# Mutating a nanobody against a BolA-like protein

Target, a eukaryotic BolA-like protein: MAVSKEQVESVLKEKLQPTNLVVEDTSGGCGASFDVKIASPLFAGKRVLERHRMVNSALTEELKSIHALTIKPVTPEQWVE

Starting binder, a 118-residue nanobody: EVQLVESGGGLVQAGGSLRLSCAASGSDEDFSQSRWYRQAPGKQRELVASIYLGGVAYYVDSVKGRFTISRDNAENTLYLQMNSLKPEDTAVYYCWDRSLEDPDKQYWGQGTQVTVSS

Computed backbone of the complex, before any changes:
């Protein structure tokens, strides 16, 4: 089953409490590929590798159906529009 | 500069097995995602399998249950275990890695030939 952009957004909002979140379906709406830009205060003091681990962990179930994911995990202070 | 080198390809009879390896060299860079692609003659390159940083794997339907993607973090080597091979699996197999620090940086291997005879 394909994963919707809205499902990815909802899970990330619930688990990571972002101040900014952009999810883009890069597979033309098929739910196969997503780009995620996320700012969360939970990333403060975390190395980039750990931030990536936190996002991957939040999406464990969704990633079983997604074949490509790009993540840019920043603190709210690092967020650039 | 990161270089990806595939190995383990070859000629195998249908029903057989091969294990492909992809070693990353050139720098000690972390990768956010790794993939195997394949390209059969006259066809476009297609995704076979992906593995994420946390170890969750995705497989295209045609290889589910037969192929296993894995990564050895200590050796920085990506693997594809291919079981129950079929003639339609014949292709050049490519590894692909995406830089953790710069998602615009992607690296491709040169490819390794897999030929499955009936």
């Amino acid at each position: 089953m394909a994963v919707s952009k809205e499902q990815v957004e909802s899970v990330l909002k619930e688990k990571l409490q972002p101040t900014n979140l952009v999810v883009e379906d890069t597979s033309g709406g098929c739910g196969a590929s997503f780009d995620v830009k996320i700012a969360s205060p939970l990333f403060a003091g975390k190395r980039v590798l750990e931030r990536h681990r936190m996002v991957n962990s939040a999406l464990t179930e969704e990633l079983k159906s997604i074949h490509a994911l790009t993540i840019k995990p920043v603190t709210p202070e690092q967020w650039v529009e | 500069e990161v270089q990806l080198v595939e190995s383990g390809g070859g000629l195998v009879q249908a029903g057989g097995s091969l294990r492909l390896s992809c070693a990353a060299s050139g720098s000690d860079e972390d990768f956010s995602q790794s993939r195997w692609y394949r390209q059969a003659p006259g066809k476009q390159r297609e995704l076979v399998a992906s593995i994420y940083l946390g170890g969750v794997a995705y497989y295209v339907d045609s290889v589910k249950g037969r192929f296993t993607i894995s990564r050895d973090n200590a050796e920085n080597t990506l693997y594809l275990q291919m079981n129950s091979l079929k003639p339609e699996d014949t292709a050049v197999y490519y590894c692909w890695d995406r830089s953790l620090e710069d998602p615009d940086k992607q690296y491709w291997g040169q490819g390794t030939q897999v030929t499955v005879s009936s």

The site on the target comprised helical residues (V48, L49, H52, R53, N56, S57, T60 and L63 to S65), a short loop (I66 and H67) and a strand (A68 to K72). Numbering runs sequentially along each chain, without an antibody numbering scheme.

Every structure here was computed, and every verdict on binding is a prediction from a modeled interface, not a measurement. Each round mutated the running best and was compared with it. The first running best was the starting nanobody, which could not be placed reliably on the target.

## Round 1: L53F

Binder L53, in CDR2, had no assignable contacts when it was changed to phenylalanine. Due to L53F, the predicted interaction was undermined. The variant also lacked a dependable pose, so any penalty from the larger ring remained conjecture.

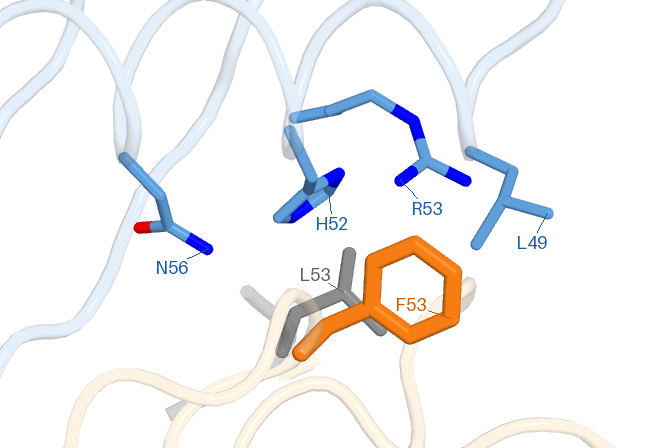
L53F near target L49, H52, R53 and N56, with the old side chain in gray, the new one in orange and target residues in blue. The close-ups each come from a single predicted structure, whose polar contacts are dashed; the text counts only contacts that most of the models share.

## Round 2: D30G

Binder D30, an acidic CDR1 residue with no known partner, lost its side chain. Introduced into this binder, D30G was a setback for predicted binding. Glycine can loosen a loop, but no reliable complex emerged to show the cause.

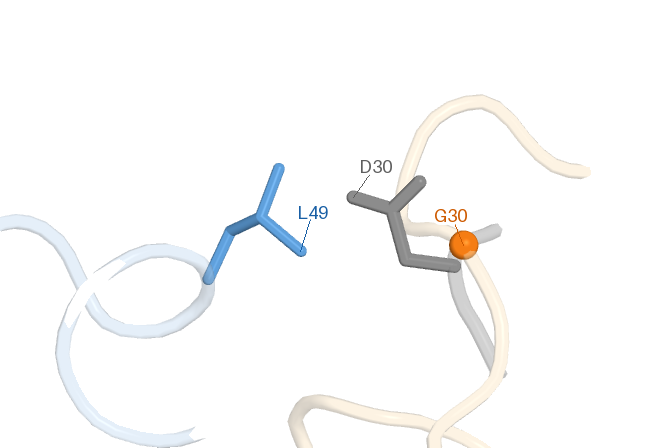
D30G beside target L49.

## Round 3: S32Q

Binder S32 in CDR1, also without defined contacts, was lengthened to glutamine. S32Q left the nanobody an about equally good binder in the prediction. Q32 lay against target H52 and hydrogen-bonded to the backbone of target I71, but these contacts brought no net benefit and the mutation was not kept.

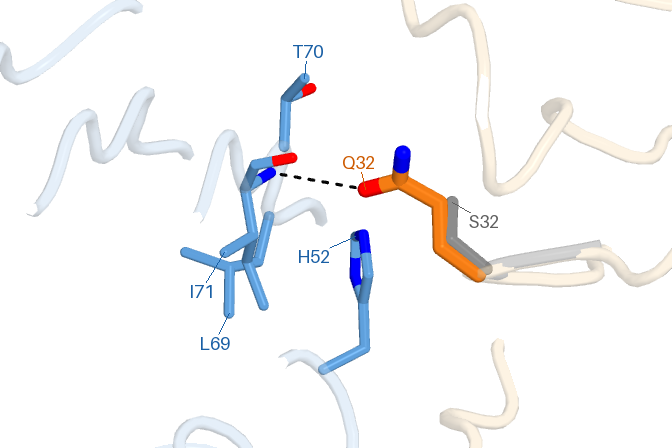
S32Q with target H52, L69, T70 and I71.

## Round 4: D30I/Y52L

Binder D30 in CDR1 and Y52 in CDR2, neither yet placed on the target, both became aliphatic. Compared with the running best, D30I/Y52L was predicted to bind worse. The pose stayed uncertain, and the loss could not be assigned to either mutation.

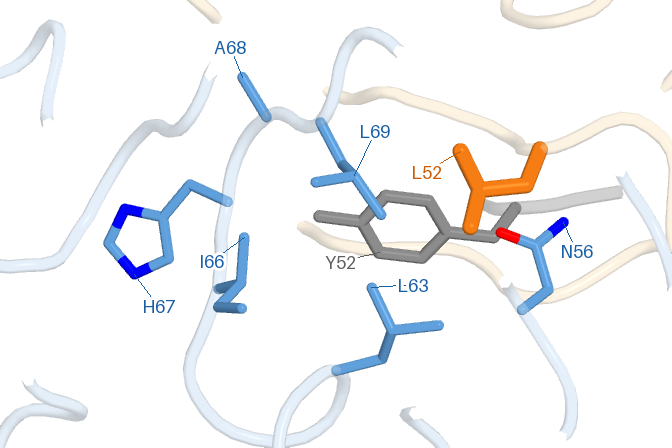
Y52L with target N56, L63 and I66 to L69.

## Round 5: Y58F

Binder Y58, a CDR2 residue whose contacts were still unknown, lost its hydroxyl. With Y58F, the predicted interaction was essentially undisturbed. F58 rested on target S65 and H67, and the hydroxyl apparently mattered little in this background. The starting design remained the running best.

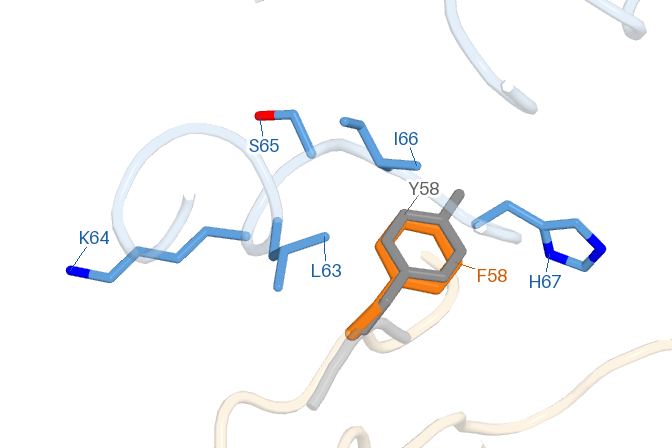
Y58F alongside target L63 to H67.

## Round 6: S50K

Binder S50 in CDR2, with no established partner, became a long, positively charged lysine. In this binder, S50K was a setback for modeled binding. No trustworthy pose was available to tell whether size or charge was responsible.

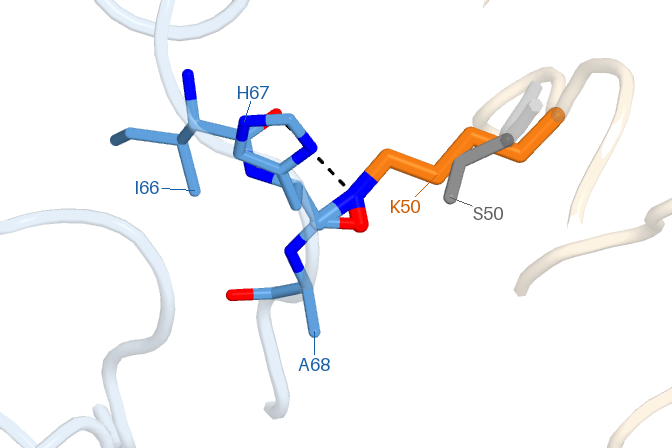
S50K near target I66, H67 and A68.

## Round 7: G54L

Binder G54 in CDR2 had neither a side chain nor assigned contacts before it became leucine. G54L left the nanobody a far stronger predicted binder and was carried forward.

The complex now had a well-defined pose, with L54 lying against target R53, N56 and S57. Although these helical residues are polar, their side chains include carbon atoms that a leucine can cover. Filling this space probably anchored CDR2 on the helix.

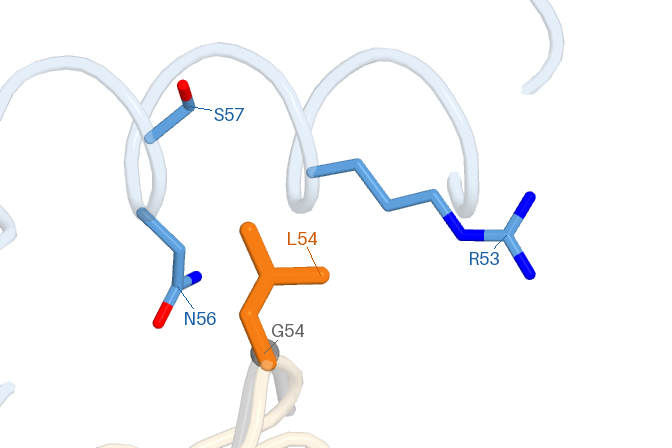
G54L with target R53, N56 and S57.

## Round 8: L100P

Binder L100 in CDR3, here changed to proline, had contacted target V48, L49 and H52, with a backbone hydrogen bond to H52. Against the new running best, L100P came out worse in predicted binding.

P100 kept the hydrogen bond but packed only on L49. Elsewhere, binder S32 gained contact with target H52, and binder R98 packed against and bonded to target T70. However, binder Q33 and Y52 lost their bonds to the backbone of target H67 and A68, respectively, and binder P103 left target K72. Proline probably covered less of the hydrophobic patch and shifted the fit.

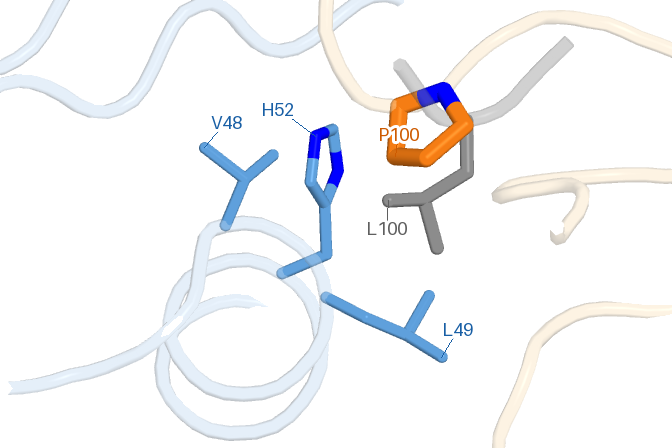
L100P with target V48, L49 and H52.

## Round 9: R98Q

Binder R98 in CDR3 only grazed target T70 before its replacement by glutamine. Due to R98Q, the modeled interaction was reinforced, and the variant became the running best. Q98 formed a hydrogen bond to T70. In this background, the shorter, neutral side chain may have met the threonine more readily.

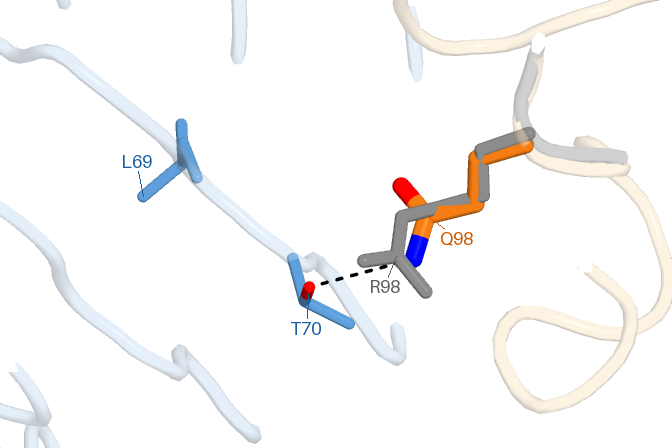
R98Q beside target L69 and T70.

## Round 10: Y58Q/P103L

Binder Y58 had lain along target S65, I66 and H67, hydrogen-bonding to H67, while binder P103 in CDR3 rested on target T70 and K72. Introduced together, Y58Q/P103L were a major setback for predicted binding.

The model no longer settled on a reliable pose. Removing the aromatic ring, losing the proline's restraint on CDR3, or both could have been responsible.

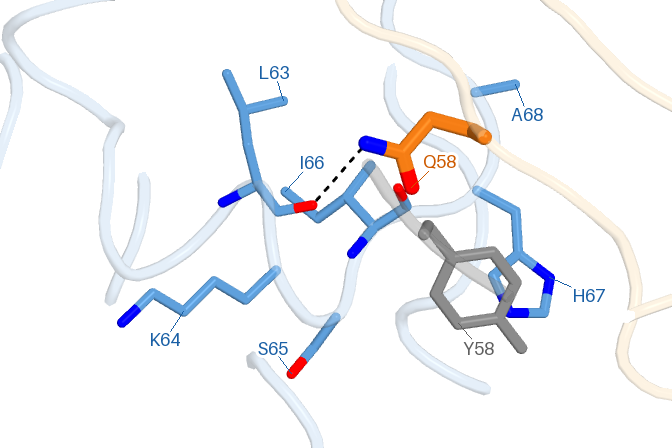
Y58Q with target L63 to A68.

## Round 11: L100A

Binder L100, seated on target V48, L49 and H52, was trimmed to alanine. L100A left the nanobody a weaker binder in the model.

A100 retained only the backbone hydrogen bond to H52. Binder S32 picked up contact with that histidine, while binder Y58 lost contact with target S65. As with proline, the bond survived while packing shrank, suggesting that leucine's hydrophobic side chain was what counted.

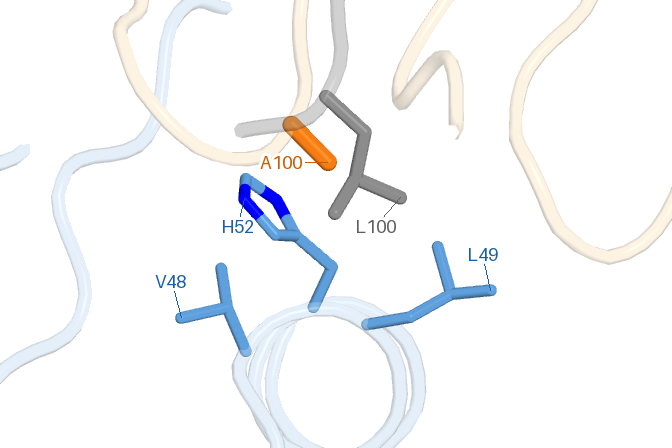
L100A with target V48, L49 and H52.

## Round 12: S50W

Binder S50, which hydrogen-bonded to the backbone of target H67, became tryptophan. Relative to the running best, S50W was predicted to be far worse.

No credible pose remained. Serine's short reach implied a close approach to the target loop, with little room for an indole ring. Crowding would also account for the earlier result with lysine.

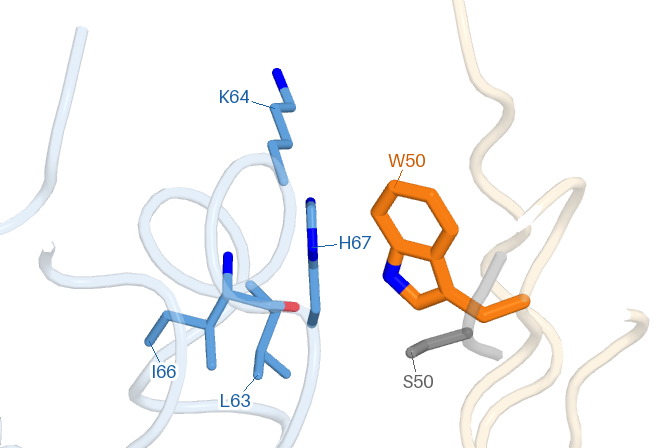
S50W near target L63, K64, I66 and H67.

## Round 13: Y58N

Binder Y58, spanning target S65 to H67 and bonded to H67, was changed to asparagine. Through Y58N, the predicted interaction was reinforced, and the mutation was retained.

N58 still packed against and hydrogen-bonded to H67, and it added bonds to the backbone of target L63 and I66. A compact amide probably suited the exposed backbone at the end of the helix better than a ring did. Glutamine also carries an amide, but it is longer and had been tested only together with P103L.

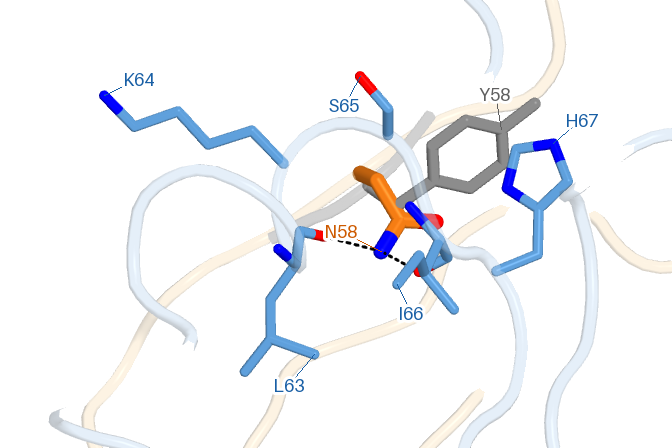
Y58N alongside target L63 to H67.

## Round 14: Y52F

Binder Y52 packed against target L63 and L69 and hydrogen-bonded to the backbone of target I66 and A68. Introduced here, Y52F was a setback for computed binding.

F52 touched all four residues but formed neither bond. Since the ring was preserved, the loss pointed to the hydroxyl, which probably satisfied backbone groups beside an otherwise hydrophobic surface.

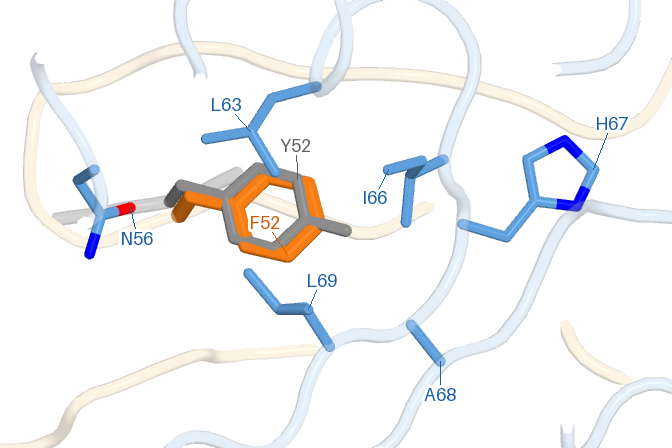
Y52F with target N56, L63 and I66 to L69.

## Round 15: Y52M

The same tyrosine, with its packing and two backbone bonds, was next replaced by flexible methionine. Y52M left the nanobody a weaker predicted binder.

M52 contacted target L63, I66, A68 and L69 without hydrogen bonds, and binder N58 lost its bond to target H67. Nonpolar contact alone again seemed insufficient, consistent with the earlier double mutant containing Y52L.

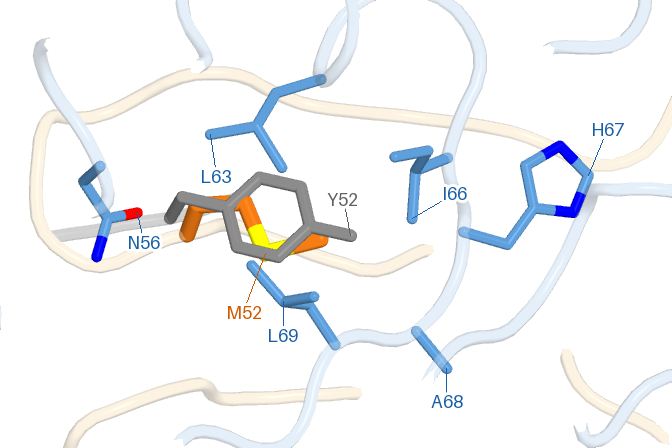
Y52M with target N56, L63 and I66 to L69.

## Round 16: L100Y

Binder L100, still covering target V48, L49 and H52, was enlarged to tyrosine. Set against the running best, L100Y was far worse in the prediction.

The variant could not be placed with confidence. Tyrosine was probably too bulky for the space against the helix. Together with alanine and proline, it suggested a narrow preference for leucine's size and shape.

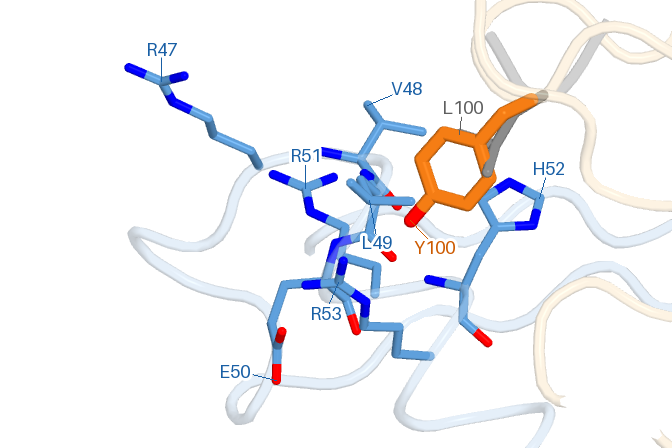
L100Y, laid onto the earlier design's pose, with target R47 to R53.

## Round 17: R35G/Q98R

Binder R35 in CDR1 rested on target A68, and binder Q98 by now only brushed target L69 and T70. The mutations removed one arginine and restored the other. Due to R35G/Q98R, the predicted interaction was reinforced, and both were carried forward.

G35 made no lasting contact, R98 packed against T70, and binder N58 gained contact with target K64. Removing a bulky side chain may have let the surfaces settle together, but neither mutation was tested alone in this background. The result also showed that the advantage of Q98 in round 9 need not be general.

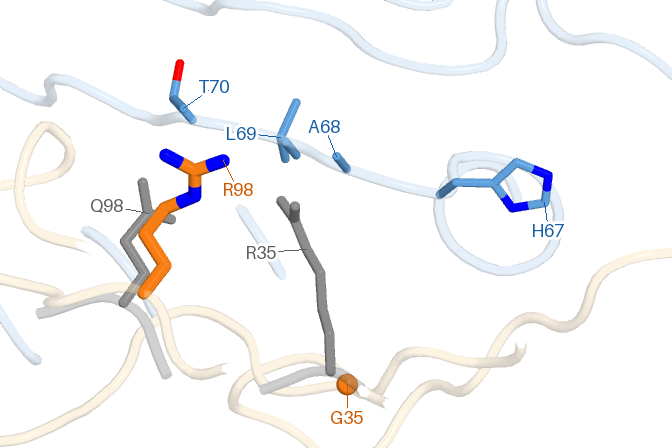
R35G/Q98R with target H67 to T70.

## Round 18: Q33G

Binder Q33 in CDR1, hydrogen-bonded to the backbone of target H67 and L69, was reduced to glycine. Introduced into this binder, Q33G was a severe setback for predicted binding.

G33 had no persistent contact with the target. The glutamine amide, which can both donate and accept hydrogen bonds, had probably fastened CDR1 to the start of the target strand. Added loop flexibility may also have contributed.

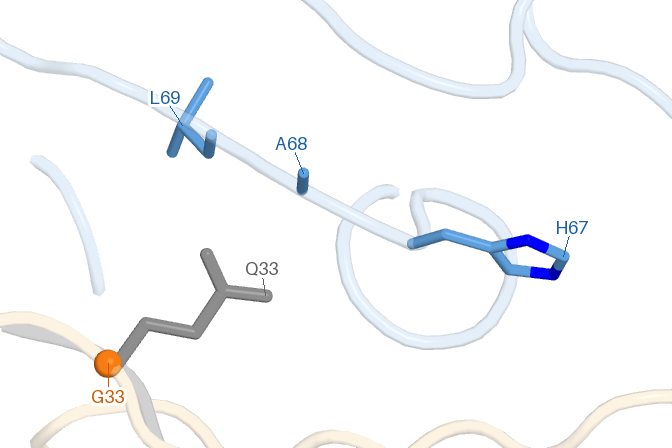
Q33G with target H67, A68 and L69.

## The final design

The best design overall came from round 17: EVQLVESGGGLVQAGGSLRLSCAASGSDEDFSQSGWYRQAPGKQRELVASIYLLGVANYVDSVKGRFTISRDNAENTLYLQMNSLKPEDTAVYYCWDRSLEDPDKQYWGQGTQVTVSS

It differed from the start by R35G/G54L/Y58N, since position 98 had returned to arginine. Its modeled interface was confident, and its predicted binding was far better than that of the starting nanobody.

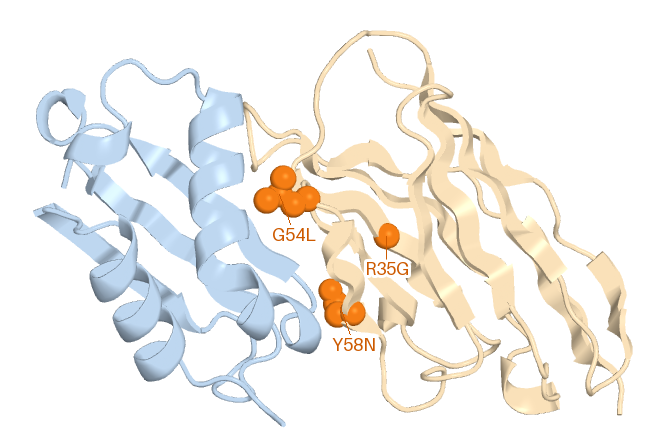
The whole final complex, with the target in pale blue, the binder in pale orange and side chains that differ from the start as orange spheres.

## What this target wants from a binder

On the helical face, the predictions favored medium-sized aliphatic side chains. Binder L54 covered target R53, N56 and S57 and brought the only large gain. Binder L100 fitted target V48, L49 and H52, while binder L53 lay on target L49, H52 and R53. Aromatic replacements at 53 and 100 were disfavored, as were alanine and proline at 100.

Along the loop and strand, the predictions favored polar groups that reached the target backbone. Binder Q33 bonded to target H67 and L69, and binder S50 to H67. Binder Y52 and N58 both bonded to the backbone of target I66, with the tyrosine also packing on target L63 and L69 and the asparagine bonding to target H67. The changes to avoid were stripping the side chain from 33, adding bulk at 50 and making 52 purely nonpolar.

The evidence was thinner elsewhere. Binder D30 touched target L49 and fared better than glycine in the starting design. Binder P103, on target T70 and K72, was never mutated alone, and binder L47 (on target H67) and V56 (on target L63 and K64) were never varied. The choices at binder 35 and 98 were best treated as a pair. Overall, the models favored close-fitting leucines on the helix and well-placed hydrogen bonds to the neighboring backbone.